# Reading a charged surface: an antibody Fv against GroES

The target is the co-chaperonin GroES from *Streptococcus anginosus*, a partner of the chaperonin GroEL in protein folding. The site poses a problem of charge. Lysines and glutamates crowd together on its strands and loops, with only a few greasy residues, such as V13, V39 and L81, between them. A binder must bring the opposite charge to each lysine and glutamate, and still fit closely enough to use the hydrophobic patches.

Every structure and binding effect described here is a computer prediction; none has been measured in the laboratory.

Binder residues carry the prefix H: (heavy chain) or L: (light chain), and residues without a prefix belong to the target. Numbering runs sequentially along each chain.

Target sequence: MLKPLGDRVVLKVEEKEQKVGGFVIAGAGQDATKTAKVVAAGDGIRTLNGELVAPSVKAGDTVLVESHAGIEVKDGEEKYLVVNEANILAIVE

Starting binder, the first template: VH: DVQLVESGGGLVQPGGSRKLSCAASGFLFDLYRMHWVRQAPEKGLEWVAYILSSGSKTYYADTVKGRFTISRDNPKNTLFLQMTSLRSEDTAMYYCARAENGVSGIWDGIDVWGAGTTVTVSS VL: DIQLTQSPASLAVSLGQRVTISCRASESVSDDGDSYMQWYQQKPGQPPKLLIYAADNLESGVPARFSGSGSGTDFSLNIHPVEEDDIAMYFCQQDVSGSLTFGGGTKLEIK

Computed backbone of the complex, before any changes:
């Protein structure tokens, strides 16, 4: 289990849905964003006054992230994406 | 540490039904697409079905459509295959299998396989 | 469905030699520079084991003597040098359209 530090967030990228029945995924290039589930979030960043400001996301949230953001990491045989909170565009509700 | 354990196989008469189970452990099951793949005795591999991580969509090989139903219980880390209208050609080892999405969301193959459970359809 | 044809169906080689296994798809399994082709090893009495994904990426823990190549409709698995532990069946598999198919398999033996 990865434990992210600071404002880092561990994500599991969600599978893209593909059409079945003879249609190829029709993308003119890559999608600009991808959807992921938050696996773990860091404790946050301390302000100059010593206040701990937690990330706006928590484990279990589904988020939208830029397609090229972050770094792939492995935890055992599992592949995760680690991003800074700033790379997360939105929580998907 | 990562483990998939199938159960529910056995001998079944033609036209019968059987429900296979797969217990998953050592990973976050609800993050992974799951598959059933079968292998007839001394034959190659045949994909049977897969289900998205949330359970929202299911996909089947033409050979089993209308007869087999894949499902999952994410709180219990369990994958299922309900088989009905069984035929002799369904006789096989049935593998529970995990697919990896990688960081792109495009499939990086079936990286974890169970040991399988045998279904034999015979009079 | 995309059919995958493997060749040869079987072969026997000496230890230390190079083996090339071919997989030909009935339609392209490549899209926008990505190839949706995997290779699996299956030893007798065991489940399959992933060797190569996306045509040429080596799965973690797989020896570097395995490699994959190809694009479009023509793909190869290469083993060099062949070791005794490599006695197995080998399968290619595609998933470009969300429907998975496997090749018929190639049996590798050591003579």
């Amino acid at each position: 289990m990865l434990k992210p530090l600071g404002d880092r967030v561990v994500l599991k990228v969600e599978e893209k849905e593909q059409k079945v029945g003879g249609f190829v995924i029709a993308g003119a290039g890559q999608d600009a964003t991808k959807t992921a589930k938050v696996v773990a979030a860091g404790d946050g960043i301390r302000t100059l006054n010593g206040e701990l400001v937690a990330p706006s996301v928590k484990a279990g949230d589904t988020v939208l992230v830029e397609s090229h953001a972050g770094i792939e990491v492995k935890d055992g045989e599992e592949k995760y994406l680690v991003v800074n909170e700033a790379n997360i565009l939105a929580i998907v509700e | 540490d990562v483990q998939l354990v199938e159960s529910g196989g056995g001998l079944v008469q033609p036209g019968g039904s059987r429900k296979l189970s797969c217990a998953a452990s050592g990973f976050l099951f609800d993050l992974y697409r799951m598959h059933w793949v079968r292998q007839a005795p001394e034959k190659g591999l045949e994909w049977v079905a897969y289900i998205l991580s949330s359970g929202s969509k299911t996909y089947y090989a033409d050979t089993v459509k209308g007869r087999f139903t894949i499902s999952r219980d994410n709180p219990k880390n369990t994958l299922f295959l309900q088989m009905t209208s069984l035929r002799s050609e369904d006789t096989a080892m049935y593998y529970c299998a995990r697919a990896e999405n990688g960081v792109s969301g495009i499939w990086d193959g079936i990286d974890v396989w169970g040991a399988g459970t045998t279904v034999t359809v015979s009079s | 469905d995309i059919q995958l044809t493997q060749s040869p169906a079987s072969l026997a080689v000496s230890l230390g030699q190079r083996v090339t296994i071919s997989c030909r798809a009935s339609e392209s399994v490549s899209d926008d520079g990505d190839s949706y082709m995997q290779w699996y090893q299956q030893k007798p009495g065991q489940p399959p084991k992933l060797l190569i994904y996306a045509a040429d990426n080596l799965e973690s823990g797989v020896p570097a003597r395995f490699s994959g190549s190809g694009s479009g409709t023509d793909f190869s698995l290469n083993i060099h040098p062949v070791e005794e532990d490599d006695i197995a069946m080998y399968f290619c598999q595609q998933d470009v359209s969300g429907s998975l198919t496997f090749g018929g398999g190639t049996k590798l033996e050591i003579k």

## H:K57N + H:N101Y + L:Y53P

In the template, H:K57 in CDR-H2 forms a salt bridge with E17. H:N101 in CDR-H3 hydrogen-bonds to E15 and packs against it, while L:Y53, in the light-chain framework, hydrogen-bonds to K79. Put simply, the three substitutions together are predicted to make this binder stick to the target less tightly. The model finds no reliable placement for the mutant, so its new contacts are unknown. One likely factor is that asparagine has no charge to offer E17. The template stays.

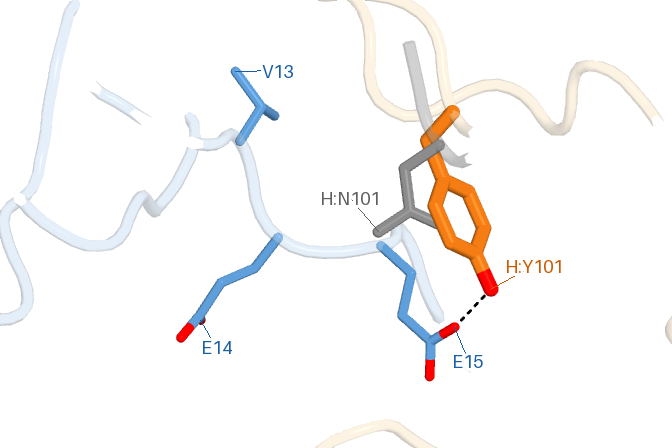
H:N101Y, with the old side chain in gray, the new one in orange and target residues V13, E14 and E15 in blue. Each close-up shows one of several predicted models, with close polar atoms joined by dashes; some don't hold up in repeat predictions, and the text doesn't count them.

## H:N101S + H:D108P + H:D111L

All three positions lie in CDR-H3. H:N101 contacts E15, H:D108 forms a salt bridge with K79, and H:D111 only grazes E77. What this trio does, basically, is reduce predicted binding, and by a large margin. Again no dependable pose emerges. Proline cannot replace the negative charge that H:D108 holds against K79, which probably contributes. The template is unchanged.

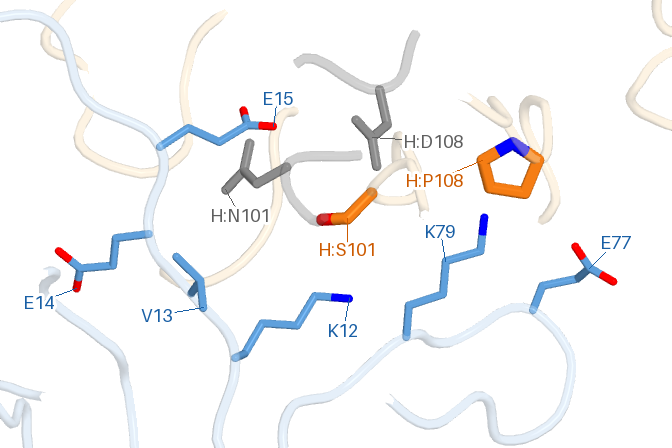
H:N101S and H:D108P, near target residues K12, V13, E14, E15, E77 and K79.

## H:Y32F + H:L52R + H:D111N + L:G98V

H:Y32 in CDR-H1 hydrogen-bonds to K12 and packs on K12 and E78. H:L52 in CDR-H2 packs on E15, H:D111 lies near E77, and the backbone of L:G98 in CDR-L3 hydrogen-bonds to Q18. Should these four substitutions be made, recognition of the target is predicted to improve. H:F32 keeps the packing without the hydrogen bond. H:R52 forms salt bridges with E15 and E17, H:N111 hydrogen-bonds to the backbone of E77, and L:V98 packs on Q18 and K19. The new positive charge facing two glutamates is a plausible contributor, though the four changes are not separated. All four carry forward into the new template.

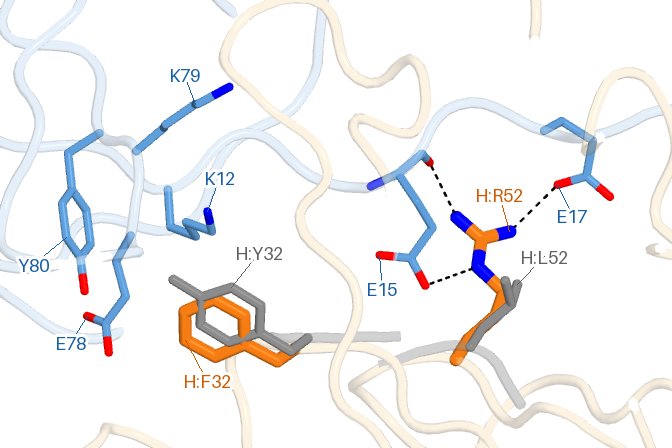
H:Y32F and H:L52R, near target residues K12, E15, E17, E78, K79 and Y80.

## H:L31P + H:G102S + L:V96I + L:V98L

H:L31 in CDR-H1 packs on K12 and K37, and H:G102 in CDR-H3 sits close to V13 and K79. In CDR-L3, L:V96 lies near K19, while L:V98 packs on Q18 and K19. Predicted binding of the target by this mutant remains comparable. H:P31 keeps its predecessor's packing, L:I96 now packs on K19, and L:L98 reaches Q18 and V20. Most of these swaps exchange one nonpolar side chain for another, which may be why so little changes. The template is kept, without these substitutions.

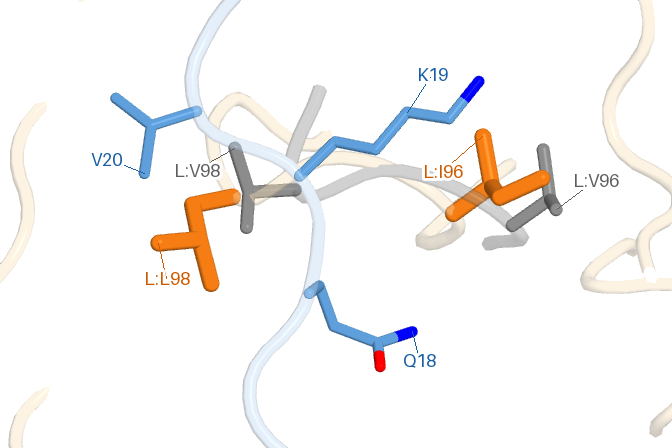
L:V98L and L:V96I, near target residues Q18, K19 and V20.

## H:L28R + H:G105S + L:E27A

H:L28 in CDR-H1 skims V39. H:G105 in CDR-H3 shares a backbone-to-backbone hydrogen bond with K16, and L:E27 in CDR-L1 has no steady contact. This combination probably impairs binding, according to the prediction. H:S105 packs on K16 but the backbone bond is gone, and H:N111 loses its bond to E77. Other contacts appear near K37 and V39, so the contacts alone do not settle the cause. The template stands.

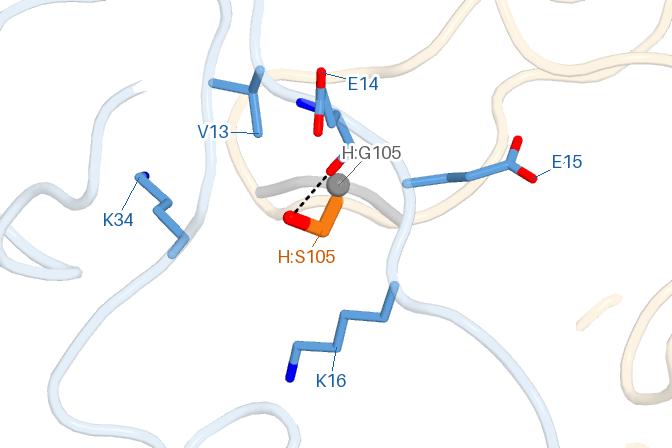
H:G105S, near target residues V13, E14, E15, K16 and K34.

## H:F32I + H:Y59L + H:N101F + H:N111R

H:F32 packs on K12 and E78, and H:Y59 in CDR-H2 lies near E17 and V20. The side chain of H:N101 now hydrogen-bonds to the backbone of V13 and packs on E15, while that of H:N111 bonds to the backbone of E77. Put simply, this set is predicted to make the binder stick to the target far less tightly. No trustworthy pose is available. Phenylalanine's side chain cannot make the hydrogen bond that H:N101 gives V13, a likely part of the loss. The template remains.

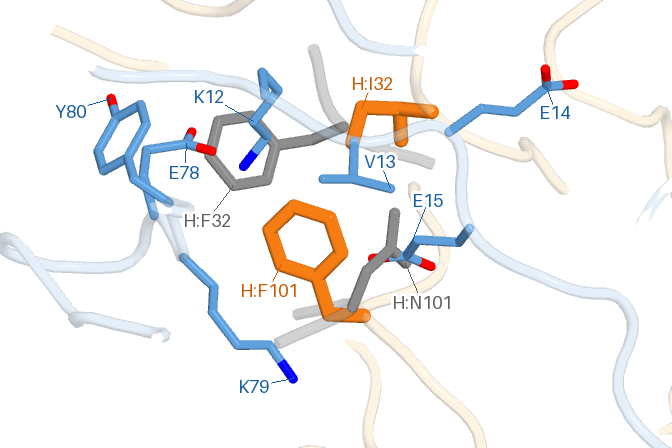
H:N101F and H:F32I, near target residues K12, V13, E14, E15, E78, K79 and Y80.

## H:R52T + H:N101T + H:D108P + L:S97N

H:R52 pairs with E15 and E17, H:N101 holds V13 and E15, and H:D108 pairs with K79. L:S97 in CDR-L3 merely approaches K19 and G22. What these substitutions do, basically, is sharply reduce predicted binding. The mutant's contacts cannot be read with confidence. Two charged partners vanish at once, one facing glutamates and one facing a lysine, and that probably matters. The template is retained.

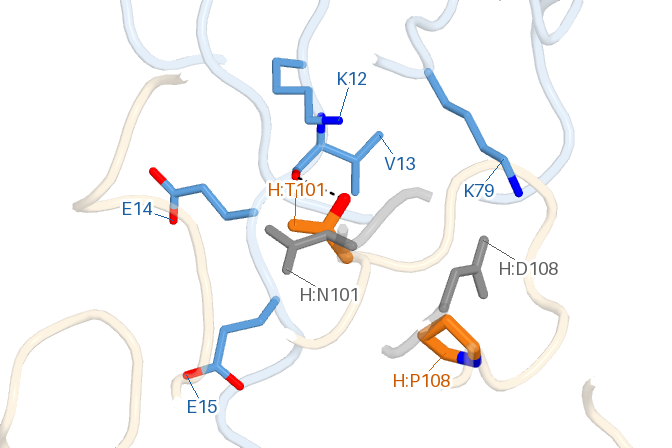
H:N101T and H:D108P, near target residues K12, V13, E14, E15 and K79.

## H:R52Y + H:V103M

H:R52 forms its salt bridges with E15 and E17. H:V103 in CDR-H3 bonds through its backbone to K34 and packs on E72 and L81. Should this pair be made, recognition of the target is predicted to deteriorate. H:Y52 still packs on E15 and hydrogen-bonds to the backbone of K16, and H:M103 keeps the old contacts and adds V13. What is missing is the positive charge at H:52, the likelier culprit. The template does not change.

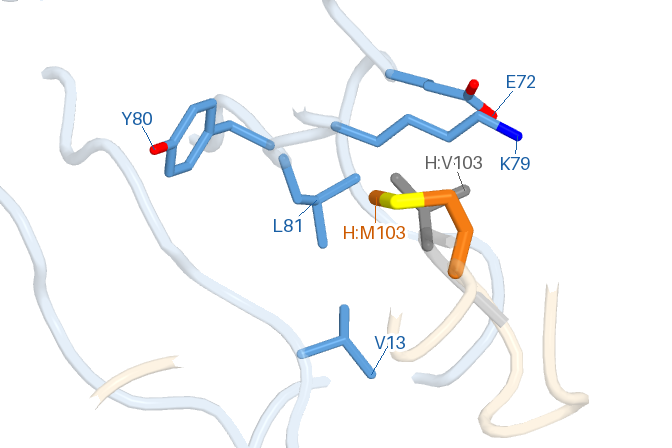
H:V103M, near target residues V13, E72, K79, Y80 and L81.

## H:G26H + H:E100W + L:V98Y

H:G26 in CDR-H1 has no steady contact. H:E100 in CDR-H3 forms a salt bridge with K12, bonds to the backbone of K79 and packs on E78 and K79, and L:V98 packs on Q18 and K19. Predicted binding by this mutant deteriorates badly. No firm pose supports a detailed reading, but tryptophan lacks the negative charge that H:E100 offers K12. The template is kept.

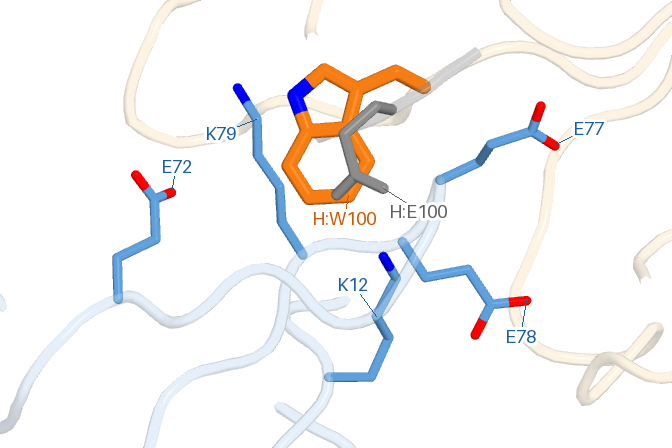
H:E100W, near target residues K12, E72, E77, E78 and K79.

## H:A99Q + H:W107Y + H:D108E

These are CDR-H3 positions. H:A99 touches nothing steadily, H:W107 packs on Q18, and H:D108 pairs with K79. The trio probably improves binding, by the model's estimate. H:Y107 packs on E15, K16 and Q18 and hydrogen-bonds to the backbones of K16 and E17. H:E108 keeps the salt bridge and also packs on K79, perhaps because glutamate is longer while bearing the same charge. H:Q99 remains without contact. All three join the template, though their separate shares are unknown.

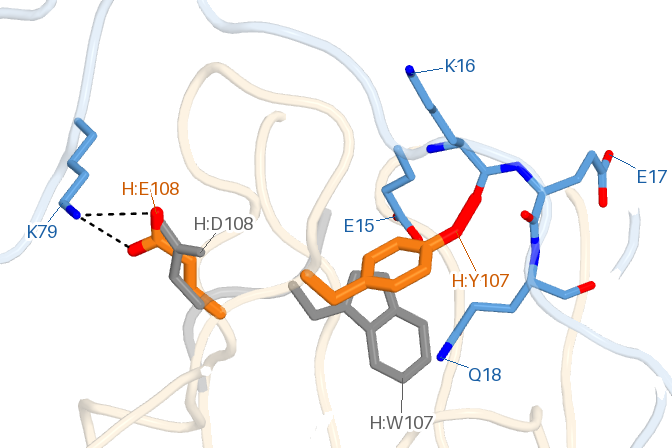
H:W107Y and H:D108E, near target residues E15, K16, E17, Q18 and K79.

## H:L28W + H:L31Q + H:R33T

All three sit in CDR-H1. H:L28 packs on M1, H:L31 packs on K12 and K37, and H:R33 forms a salt bridge with E15 and hydrogen-bonds to Q18. Put simply, this mutant is predicted to stick to the target much less tightly. The whole pose shifts: H:W28 packs on K37 and V39, H:Q31 on E14 and K37, and H:T33 keeps only a hydrogen bond to E15. Losing the arginine's charge beside E15 is a probable cost. The template stays.

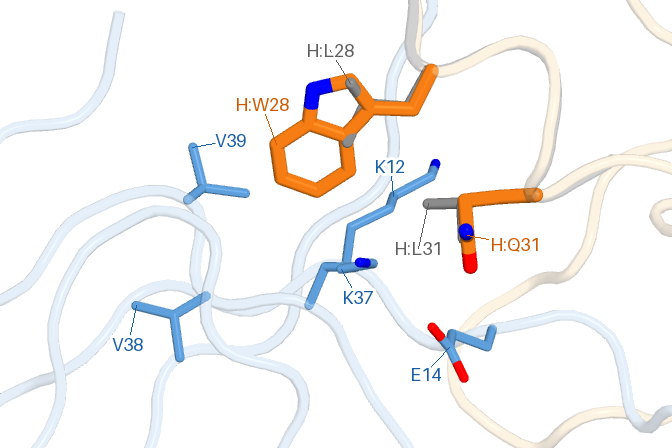
H:L31Q and H:L28W, with the old binder laid onto the new pose, near target residues K12, E14, K37, V38 and V39.

## H:G26A + H:S53R + H:V103R + H:Y107R

H:G26 skims E78, and the backbone of H:S53 in CDR-H2 bonds to E15. H:V103 packs on E72, K79, Y80 and L81, and H:Y107 contacts E15 through Q18. What this set does, basically, is strongly reduce predicted binding. It does gain contacts: H:R53 pairs with E14, and H:R103 bonds to the backbones of H68, A69 and G70. But H:R103 also brings its positive charge close to K34, a likely penalty. The template holds.

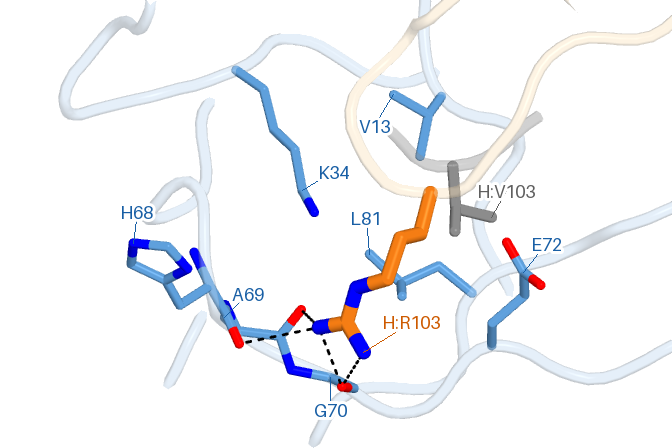
H:V103R, near target residues V13, K34, H68, A69, G70, E72 and L81.

## H:Y50I + H:N101F

H:Y50 in CDR-H2 hydrogen-bonds to Q18, and H:N101 bonds to the backbone of V13 and packs on E15. Should both substitutions be made, predicted recognition of the target will deteriorate greatly. H:I50 has no steady contact, and H:F101 keeps only the packing on E15. Neither new side chain can hydrogen-bond, which fits the loss. The template is unchanged.

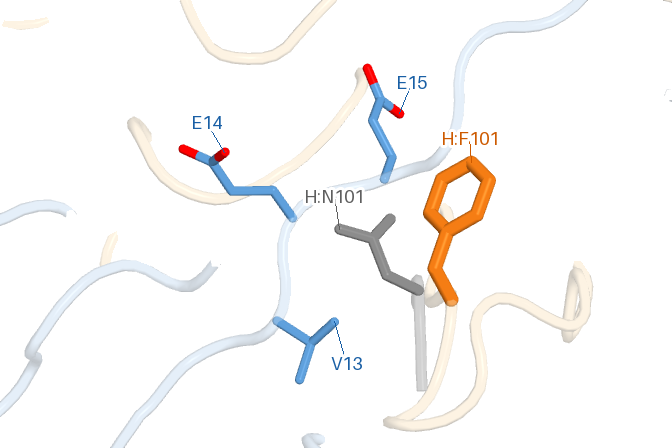
H:N101F, near target residues V13, E14 and E15.

## H:N101Q + H:Y107P

H:N101 makes the same contacts with V13 and E15, and H:Y107 packs on E15, K16 and Q18 while bonding to the backbones of K16 and E17. Predicted binding of the target by this mutant improves. H:Q101 preserves both contacts of H:N101, consistent with its having the same amide group. H:P107 touches nothing steadily, yet H:G105 regains its backbone bond to K16. The contacts do not fully explain the gain. Both substitutions enter the template.

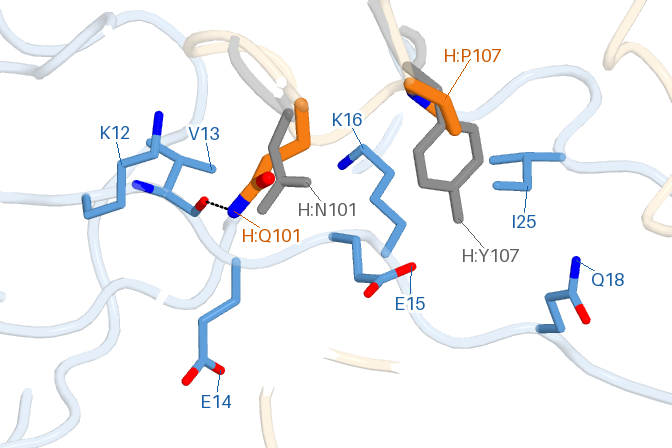
H:N101Q and H:Y107P, near target residues K12, V13, E14, E15, K16, Q18 and I25.

## H:Y59L + H:G102S + H:E108K + L:V96P

H:Y59 lies near Q18, H:G102 near V13 and K79, and L:V96 near V24. H:E108 packs on K79 and forms a salt bridge with it. This combination probably impairs binding severely, the model suggests. No settled pose is found, but H:K108 would set a positive charge against K79, where a negative one had been. The template stays as it was.

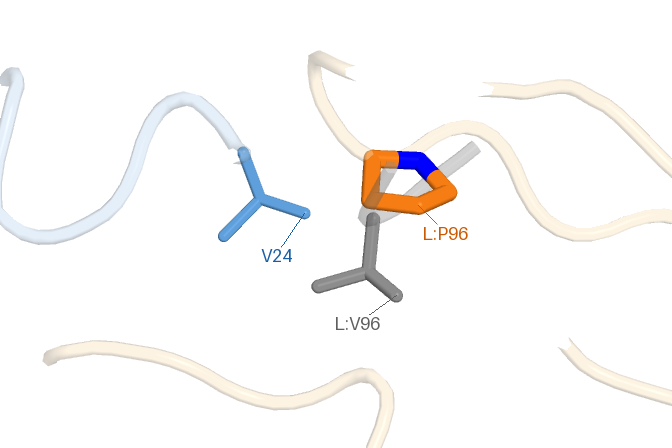
L:V96P, with the mutant laid onto the earlier design's pose, near target residue V24.

## The final design

The best design is therefore the template formed by H:N101Q + H:Y107P, which also carries H:Y32F, H:L52R, H:A99Q, H:D108E, H:D111N and L:G98V. It is predicted to bind far better than the starting binder.

Final binder: VH: DVQLVESGGGLVQPGGSRKLSCAASGFLFDLFRMHWVRQAPEKGLEWVAYIRSSGSKTYYADTVKGRFTISRDNPKNTLFLQMTSLRSEDTAMYYCARQEQGVSGIPEGINVWGAGTTVTVSS VL: DIQLTQSPASLAVSLGQRVTISCRASESVSDDGDSYMQWYQQKPGQPPKLLIYAADNLESGVPARFSGSGSGTDFSLNIHPVEEDDIAMYFCQQDVSVSLTFGGGTKLEIK

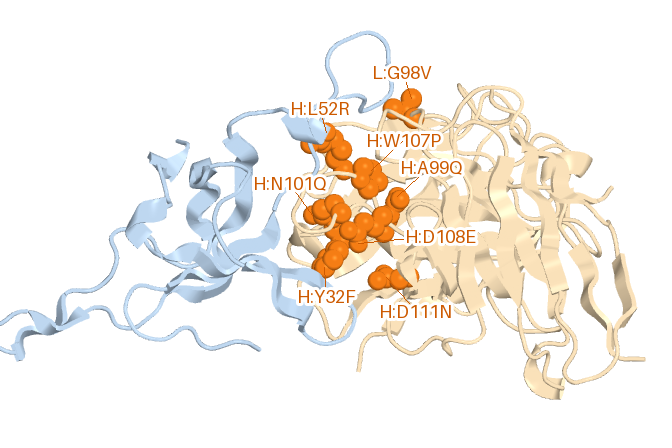
The whole final complex, with the target in pale blue, the binder in pale orange and the side chains that differ from the start as orange spheres.

## What this target wants from a binder

The predictions favor matching charge with charge. Positive side chains suit the glutamates: H:R33 and H:R52 serve E15 and E17, and H:R98, never varied here, serves E78. Negative ones suit the lysines: H:E100 faces K12, and H:E108 faces K79. Every mutant that removes or reverses one of these charges is predicted to be worse, though always alongside other changes.

H:101 favors an amide. Asparagine and glutamine both appear in successful templates, whereas serine, threonine, tyrosine and phenylalanine occur only in weaker combinations. H:V103 suits its partly greasy pocket, and arginine there risks repulsion from K34. At H:32 an aromatic ring packs on K12 and E78; isoleucine appears only in a losing set.

Other places are more forgiving. Proline at H:31 and leucine at L:98 come with no predicted change, and H:107 accepts tyrosine or proline. So proline is not bad everywhere, but the predictions advise against it at H:108, where a negative charge is needed. Above all, avoid placing like charges together, and do not count contacts alone: some mutants gain several and are still predicted to bind worse.